The nanobody studied here covers a patch of a DUF2071 domain-containing protein where a long, exposed loop runs beside several β-strands. The loop offers backbone groups for hydrogen bonding, while the strands present a mixture of nonpolar and charged side chains. Every structure and outcome described comes from computational prediction, not from an assay.

Target sequence: METVAGVEALTVWIGVERFDNGADVRVRVRFFADRPHEVEVAGFANAASVPLSHLILTATMGNWARLRRLHLADRIVTAAELWPDFSGTAFAEHARFPLSELSREDGAAIVSATGDEEDPWSVEYSPDTATHWRFLGRRAAQTWRVDDPHPELEAVVNARWSYWASASPIPGGPAYENFEIIEPFRQGAAFRFSVEEVRPPE

Starting nanobody sequence: EVQLVESGGGLVQAGGSLRLSCAASGSISGIYGRGWYRQAPGKQRVVVASIDSDGNTKYSNSVKGRFTISRDNAKNTVYLQMNSLKPEDTAVYYCWLQDLIRRNYWGQGTQVTVSS

Structure prediction before any mutation:
Amino acid sequence: METVAGVEALTVWIGVERFDNGADVRVRVRFFADRPHEVEVAGFANAASVPLSHLILTATMGNWARLRRLHLADRIVTAAELWPDFSGTAFAEHARFPLSELSREDGAAIVSATGDEEDPWSVEYSPDTATHWRFLGRRAAQTWRVDDPHPELEAVVNARWSYWASASPIPGGPAYENFEIIEPFRQGAAFRFSVEEVRPPE
Amino acid sequence: EVQLVESGGGLVQAGGSLRLSCAASGSISGIYGRGWYRQAPGKQRVVVASIDSDGNTKYSNSVKGRFTISRDNAKNTVYLQMNSLKPEDTAVYYCWLQDLIRRNYWGQGTQVTVSS
């Protein structure tokens, strides 16, 4: 454990094997005591690395929570709107949203994905949905926060009709599966990802 | 810049076969996926088949068992073998490539028409 800007934090360094394309990186992951639902991720090129063009961070837990609403600055975009005729188990093409469409809070870029179900506990599952996916869940929100966004930052999503790594249908239609943040590589740029329970509106 | 060139479309009777080809050229630094989409009149463009960088293939349910996607990396070319064609397969077929930063590239499209 260490102290970062006056806050107790757990810092974990992840070394990875050099990639076939010559990328040679390490990743810093931080958990802060005052932000227990959040992880901070930063990428670093090692001295032996070839120049890196972009950083891509991917959260892949979206379709388990049936996240269908992407919150942009001026609108909410649903998976059904992006892929209205999509069916089956294949991915649609990725949908991309530039920094200019993302919400800003004190200069930080913020983008969140949430569910759309009034009562996520009472969904009707297809008989073709495997039992282990019929988990009664809670309202969840996944959020990327980037305090110092690159001008070319993008939020990127895709979706499926089936749960991750299976053919089991998702009740209620397609849900976001991958929730990504992409920008040109900058040494040590940090990105915060959180998963929180969203209380129902009163 | 990446350019995709399709060939092999045309008119065929139901039950027949066609083979589509798509050659990729230009500066391709990395490929996340390749595939084929189609768009019938008045419909959205939808996926038909895809192949990822590891060679794993996926098919829409409407074509599974009839269509086969394959590739030749030395020629930067992806193929779609279409067998047992049905009138509902009539569409403009688009070659698709997605790079490592999720940018999508499309061919001009080739018409496939299946007569009954």

Numbering is sequential along each chain and follows no antibody scheme. In the starting complex, the nanobody's CDR3 reaches the strands, while its framework residues Tyr37, Gln44, Val47 and Trp106 meet the loop. Each trial mutates the template, meaning the best design so far, and is compared with it.

## Trial 1

The first variant combines K58S in CDR2 with I101V and R102Y in CDR3. Lys58 lies near a like charge, the target's Arg160, and Ile101 packs against the target's His54 and Ile56. Arg102 rests on the target's His94, Val156 and Ile182 and forms a salt bridge with Glu180. Both CDR3 residues hydrogen-bond through their backbones to the target's Arg96.

Predicted affinity is lower than the template's, and the variant has no reliable pose. Serine should relieve the repulsion, but that may not offset a shorter side chain at 101 and a lost charge at 102.

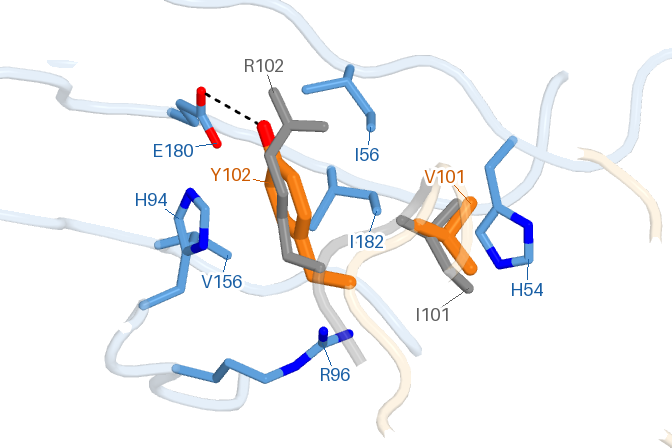
R102Y and I101V near target His54, Ile56 and Glu180, with old side chains gray, new ones orange and target residues blue. Each close-up shows one of several predicted models, with close polar atoms joined by dashes; the text counts only contacts that most of the models share.

## Trial 2

Y32G removes a CDR1 ring that grazes the target's His94, while I101V shortens the side chain lying on His54 and Ile56.

Modelled binding is compromised, and the nanobody cannot be placed with confidence. Valine may cover too little surface, or glycine may loosen CDR1; the pair cannot be separated.

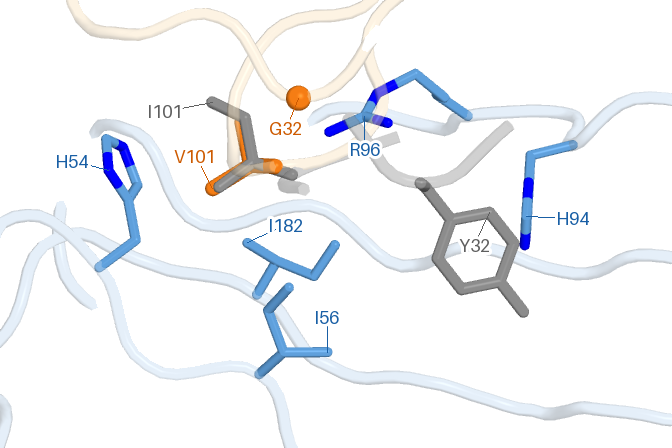
I101V and Y32G with target His54, Ile56 and His94.

## Trial 3

R102W replaces the partner of the target's Glu180, and R103E reverses a charge at the edge of the target's Arg96.

The prediction is a loss of binding, with no dependable pose. Glutamate might be expected to suit Arg96, but tryptophan cannot form the salt bridge, and its rigid ring may fit poorly where a flexible chain lay.

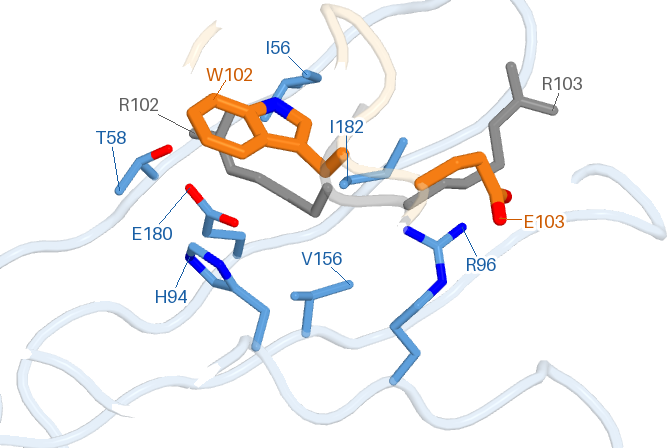
R102W and R103E laid onto the template's pose, near target Arg96, Val156 and Glu180.

## Trial 4

Q98T, R102Y and N104R all fall in CDR3. Gln98 packs against and hydrogen-bonds to the target's His94, Arg102 pairs with Glu180, and Asn104 brushes Glu93 and His94.

The set is predicted to reduce affinity, and the complex is uncertain. An arginine at 104 evidently does not rescue this combination, perhaps because it cannot stand in for the one at 102.

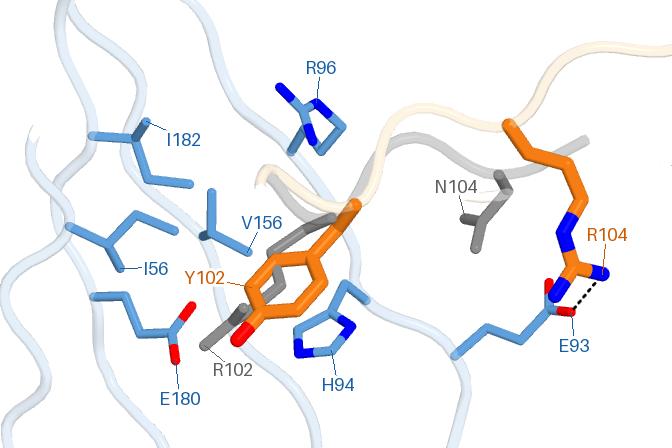
R102Y and N104R with target Glu93, His94 and Glu180.

## Trial 5

I101V and R102K make conservative changes to the residues that contact the target's His54, Ile56 and Glu180.

The computed outcome is negative for binding, and no convincing pose emerges. Lysine keeps the charge but lacks arginine's flat guanidinium group and its multiple hydrogen-bond donors. Charge alone may be insufficient, although the accompanying valine could equally be responsible.

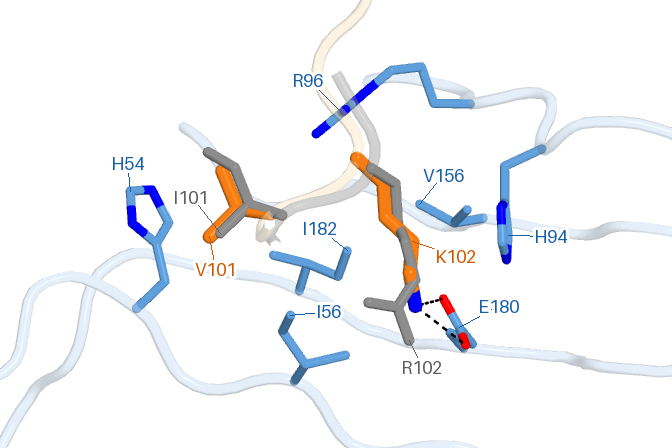
R102K and I101V with target His54, Ile56 and Glu180.

## Trial 6

K58Y removes the positive charge near the target's Arg160. L100V shortens a residue that only skims the target's Ile56, and I101W enlarges the one packed on His54 and Ile56.

Predicted affinity falls below the template's, with no trustworthy placement. Tryptophan may be too bulky for this patch, but there are no new contacts with which to test the idea.

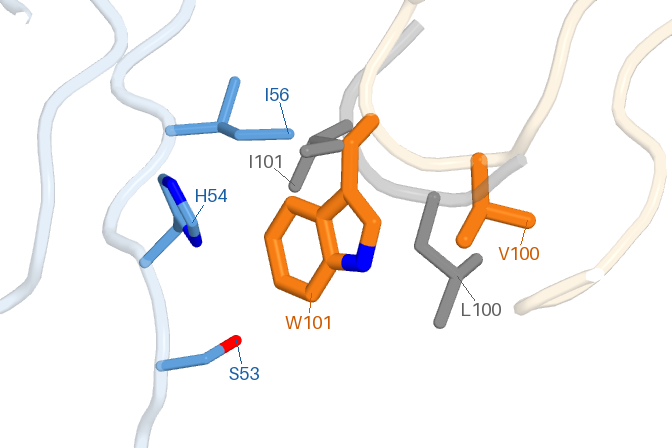
I101W and L100V beside target Ser53, His54 and Ile56.

## Trial 7

I101P, R102Q and R103S rewrite the tip of CDR3, which packs on the target's strands, bonds to Arg96 and pairs with Glu180.

Binding is compromised in the model, and the pose is unresolved. Proline constrains the backbone and glutamine is uncharged, so both the bonds to Arg96 and the salt bridge are plausibly at risk. The starting design remains the template.

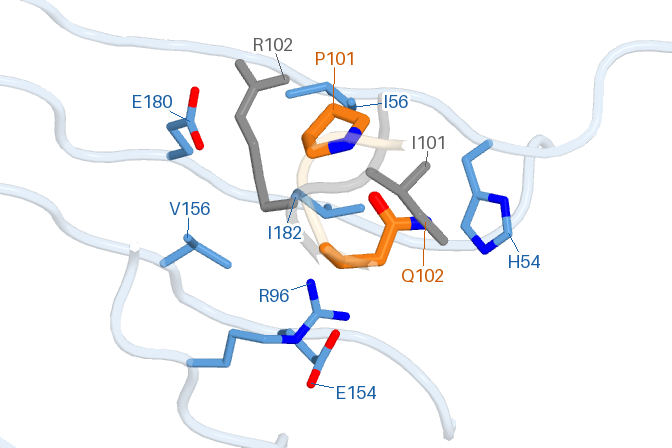
R102Q and I101P laid onto the template's pose, with target His54, Ile56, Arg96 and Glu180.

## Trial 8

K58H and Y59W alter CDR2, and I101L alters CDR3. Lys58 sits near the target's Arg160, Tyr59 has no persistent contact, and Ile101 lies on the target's His54 and Ile56.

The prediction is a large gain in binding, and this variant becomes the template. His58 packs on the target's Thr89 and Ala90 and hydrogen-bonds to the Thr89 backbone. Trp59 also packs on Thr89 and bonds to it backbone to backbone. Leu101 retains His54 and Arg96, while the binder's Asn61 and Asn104 now pack on the target's Trp161 and Glu93, respectively. The likely benefit is a new grip on the loop with less charge repulsion, though no mutation is tested alone.

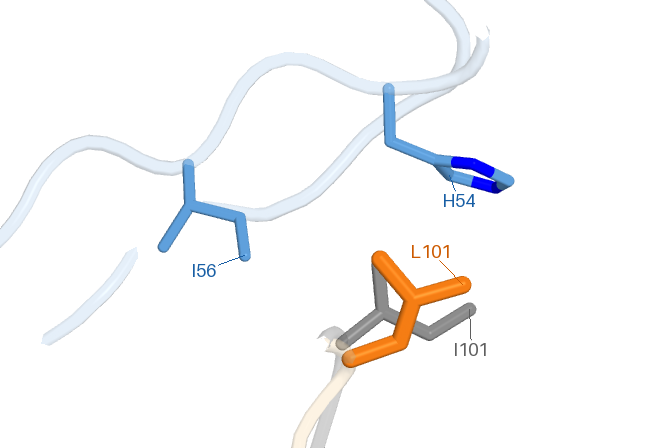
I101L beside target His54 and Ile56.

## Trial 9

H58E and W59Y change the two CDR2 residues holding the target's Thr89.

The pair is modelled as affinity-reducing. Glu58 forms a salt bridge with the target's Arg160 and still contacts Thr89 and Ala90, but Tyr59 only grazes the loop, and the binder's Asn61 leaves Trp161. A new salt bridge apparently does not repay the packing and backbone bonding lost at 59.

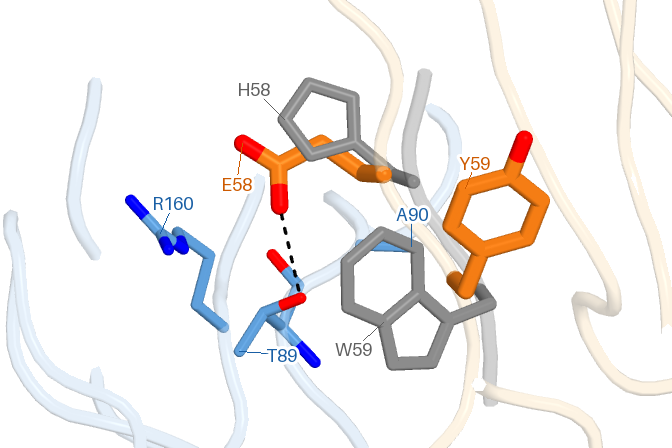
H58E and W59Y with target Thr89, Ala90 and Arg160.

## Trial 10

W59L, Q98Y and L101Q affect three separate contacts: Trp59 with the target's Thr89, Gln98 with His94, and Leu101 with His54.

The computed outcome is strongly negative for binding, leaving no credible pose. Leucine offers less surface than tryptophan, tyrosine may crowd His94, and glutamine makes a nonpolar contact polar. Any of these could contribute.

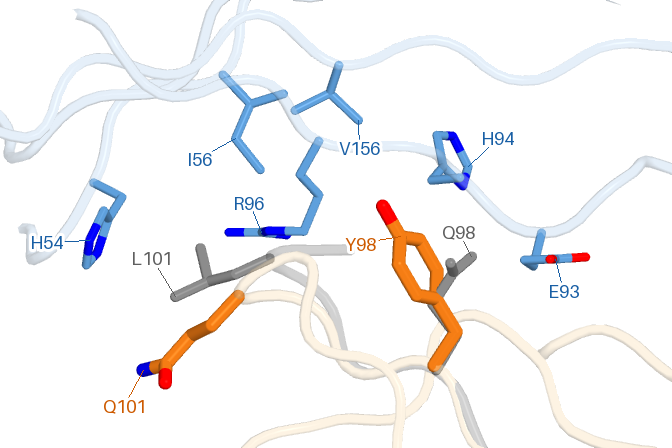
Q98Y and L101Q laid onto the template's pose, near target His54, Ile56 and His94.

## Trial 11

R103Y and N104F introduce aromatic rings into CDR3. Arg103 lightly contacts the target's Arg96, while Asn104 packs on Glu93 and hydrogen-bonds to the His94 backbone.

Predicted affinity is lower than the template's. Tyr103 packs on Arg96, Phe104 stays against Glu93, and the binder's Trp59 adds a backbone bond to Ala90. However, the bond from 104 disappears, as do the binder's Tyr37 bond to the Glu93 backbone and its Asn61 contact with Trp161. The added packing seems not to compensate for these losses.

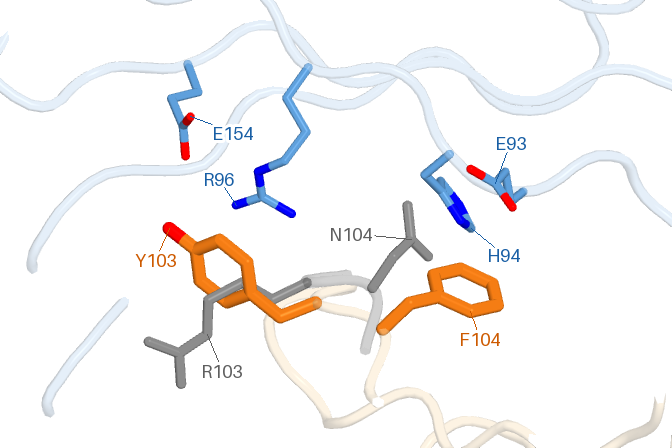
N104F and R103Y with target Glu93, His94 and Arg96.

## Trial 12

W96H and Q98S shrink two CDR3 side chains. The binder's Trp96 packs on the target's Glu93, and Gln98 packs on and hydrogen-bonds to His94.

Modelled binding is greatly improved, and both mutations enter the template. Yet His96 and Ser98 make only glancing contact with their former partners, so the contacts do not explain the result. Smaller side chains may let the surrounding residues settle more comfortably.

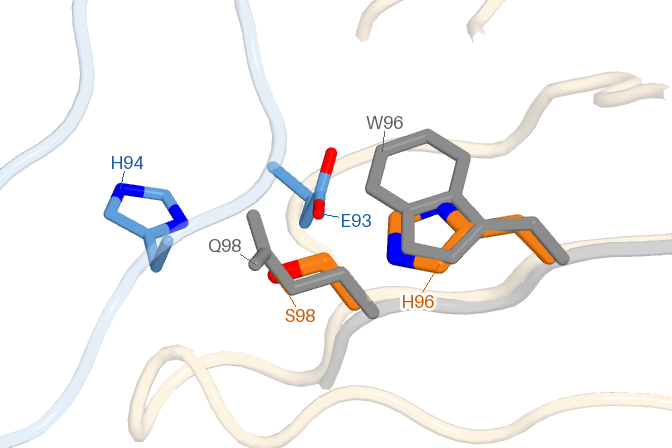
Q98S and W96H beside target Glu93 and His94.

## Trial 13

H58F, R102F and R103E are tried together. His58 bonds to the target's Thr89 backbone. Arg102 packs on Ile56, His94, Val156 and Ile182 while pairing with Glu180, and Arg103 lies against Arg96 despite their like charges.

The prediction is a large loss of binding, with no well-defined complex. Phenylalanine can supply neither the side-chain hydrogen bond at 58 nor the salt bridge at 102, which probably outweighs any charge relief at 103.

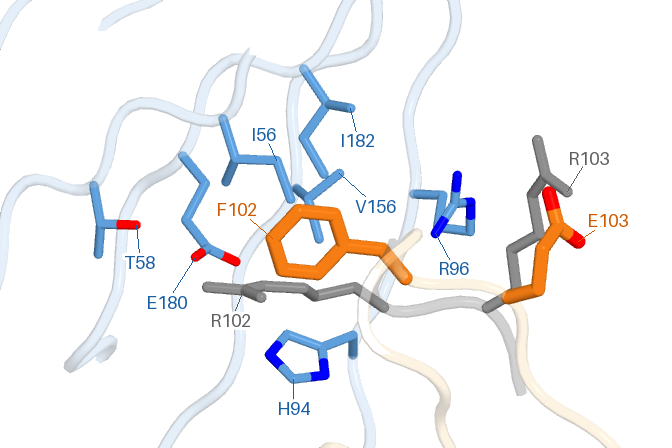
R102F and R103E laid onto the template's pose, with target Arg96, Glu180 and Ile182.

## Trial 14

S50N, D52L and D54G all lie in CDR2. Ser50 just reaches the target's Ala90 and Phe91, and neither aspartate makes a lasting contact.

The set is predicted to enhance affinity and is carried forward. Asn50 packs on Ala90 and hydrogen-bonds to the Phe91 backbone, Leu52 packs on Phe91, and Gly54 remains out of contact. The binder's Asn61 and Trp106 also gain packing on the target's Gly88 and Glu93, respectively. Matching an amide to exposed backbone and a leucine to an aromatic residue probably extends the hold on the loop.

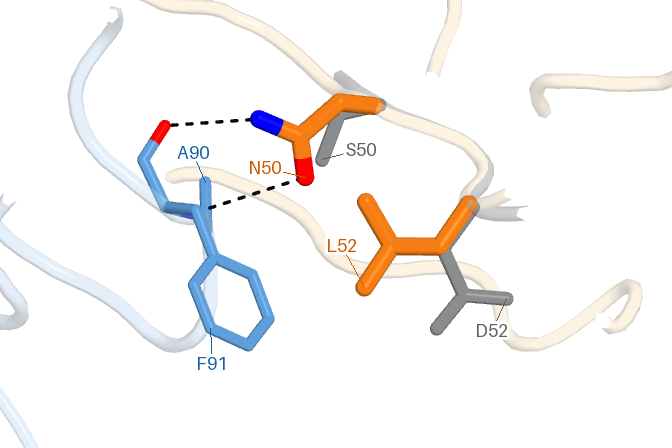
S50N and D52L with target Ala90 and Phe91.

## Trial 15

N50I, N56V and L101I each introduce a β-branched side chain. Asn50 contacts the target's Ala90 and the Phe91 backbone, the binder's Asn56 has no stable partner, and Leu101 packs on the target's His54 and Ile56.

The computed outcome is strongly negative for binding. Ile50 packs on Phe91 but loses the hydrogen bond and the Ala90 contact. Val56 makes no steady contact, and Ile101 keeps the same partners as leucine. Position 50 is therefore the likeliest cause, though it is not isolated.

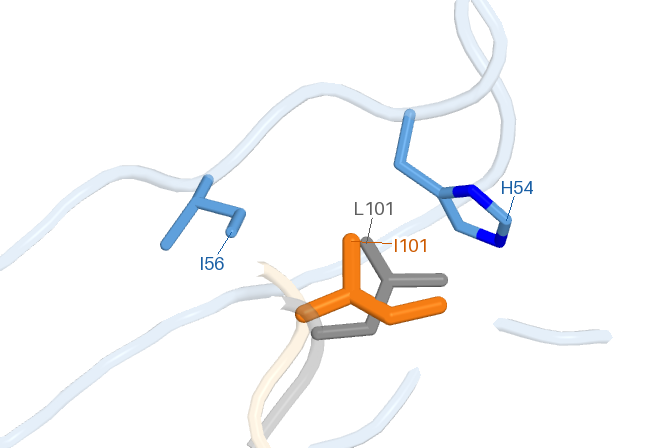
L101I beside target His54 and Ile56.

## What the target favors

The best design is that of trial 14, carrying S50N, D52L, D54G, K58H, Y59W, W96H, Q98S and I101L. It is predicted to bind far better than the starting nanobody, with a confidently modelled interface.

Final nanobody sequence: EVQLVESGGGLVQAGGSLRLSCAASGSISGIYGRGWYRQAPGKQRVVVANILSGGNTHWSNSVKGRFTISRDNAKNTVYLQMNSLKPEDTAVYYCHLSDLLRRNYWGQGTQVTVSS

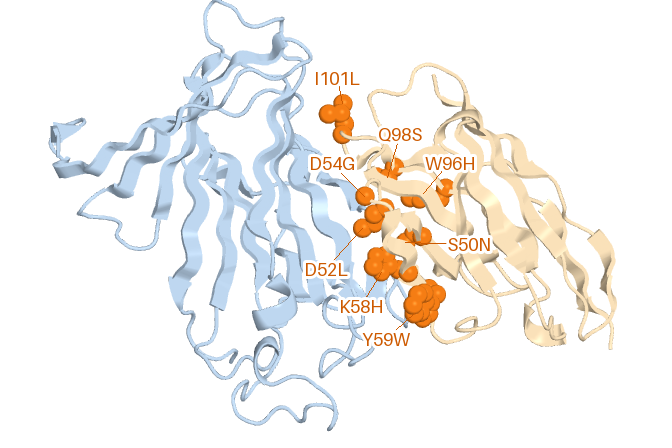
The final complex, with the target pale blue, the binder pale orange and side chains that differ from the start as orange spheres.

On the target's strands, the predictions favor a medium aliphatic residue at binder position 101, against His54 and Ile56, and arginine at 102, which combines packing with a salt bridge to Glu180. Every variant lacking that arginine loses its pose, although each carries other mutations too.

Along the target's loop, they favor backbone hydrogen bonds supported by packing: His58 and Trp59 at Thr89, Asn50 and Leu52 at Phe91, and Tyr37 and Asn104 at Glu93 and His94. The smaller histidine and serine are preferred as a pair at binder positions 96 and 98.

The predictions argue against replacing Arg102, against valine, tryptophan, proline or glutamine at 101 in the combinations tried, and against giving up Trp59 while adding a salt bridge nearby. They also discourage purely nonpolar side chains at 50, 58 and 104, where polar groups bond to the target's backbone.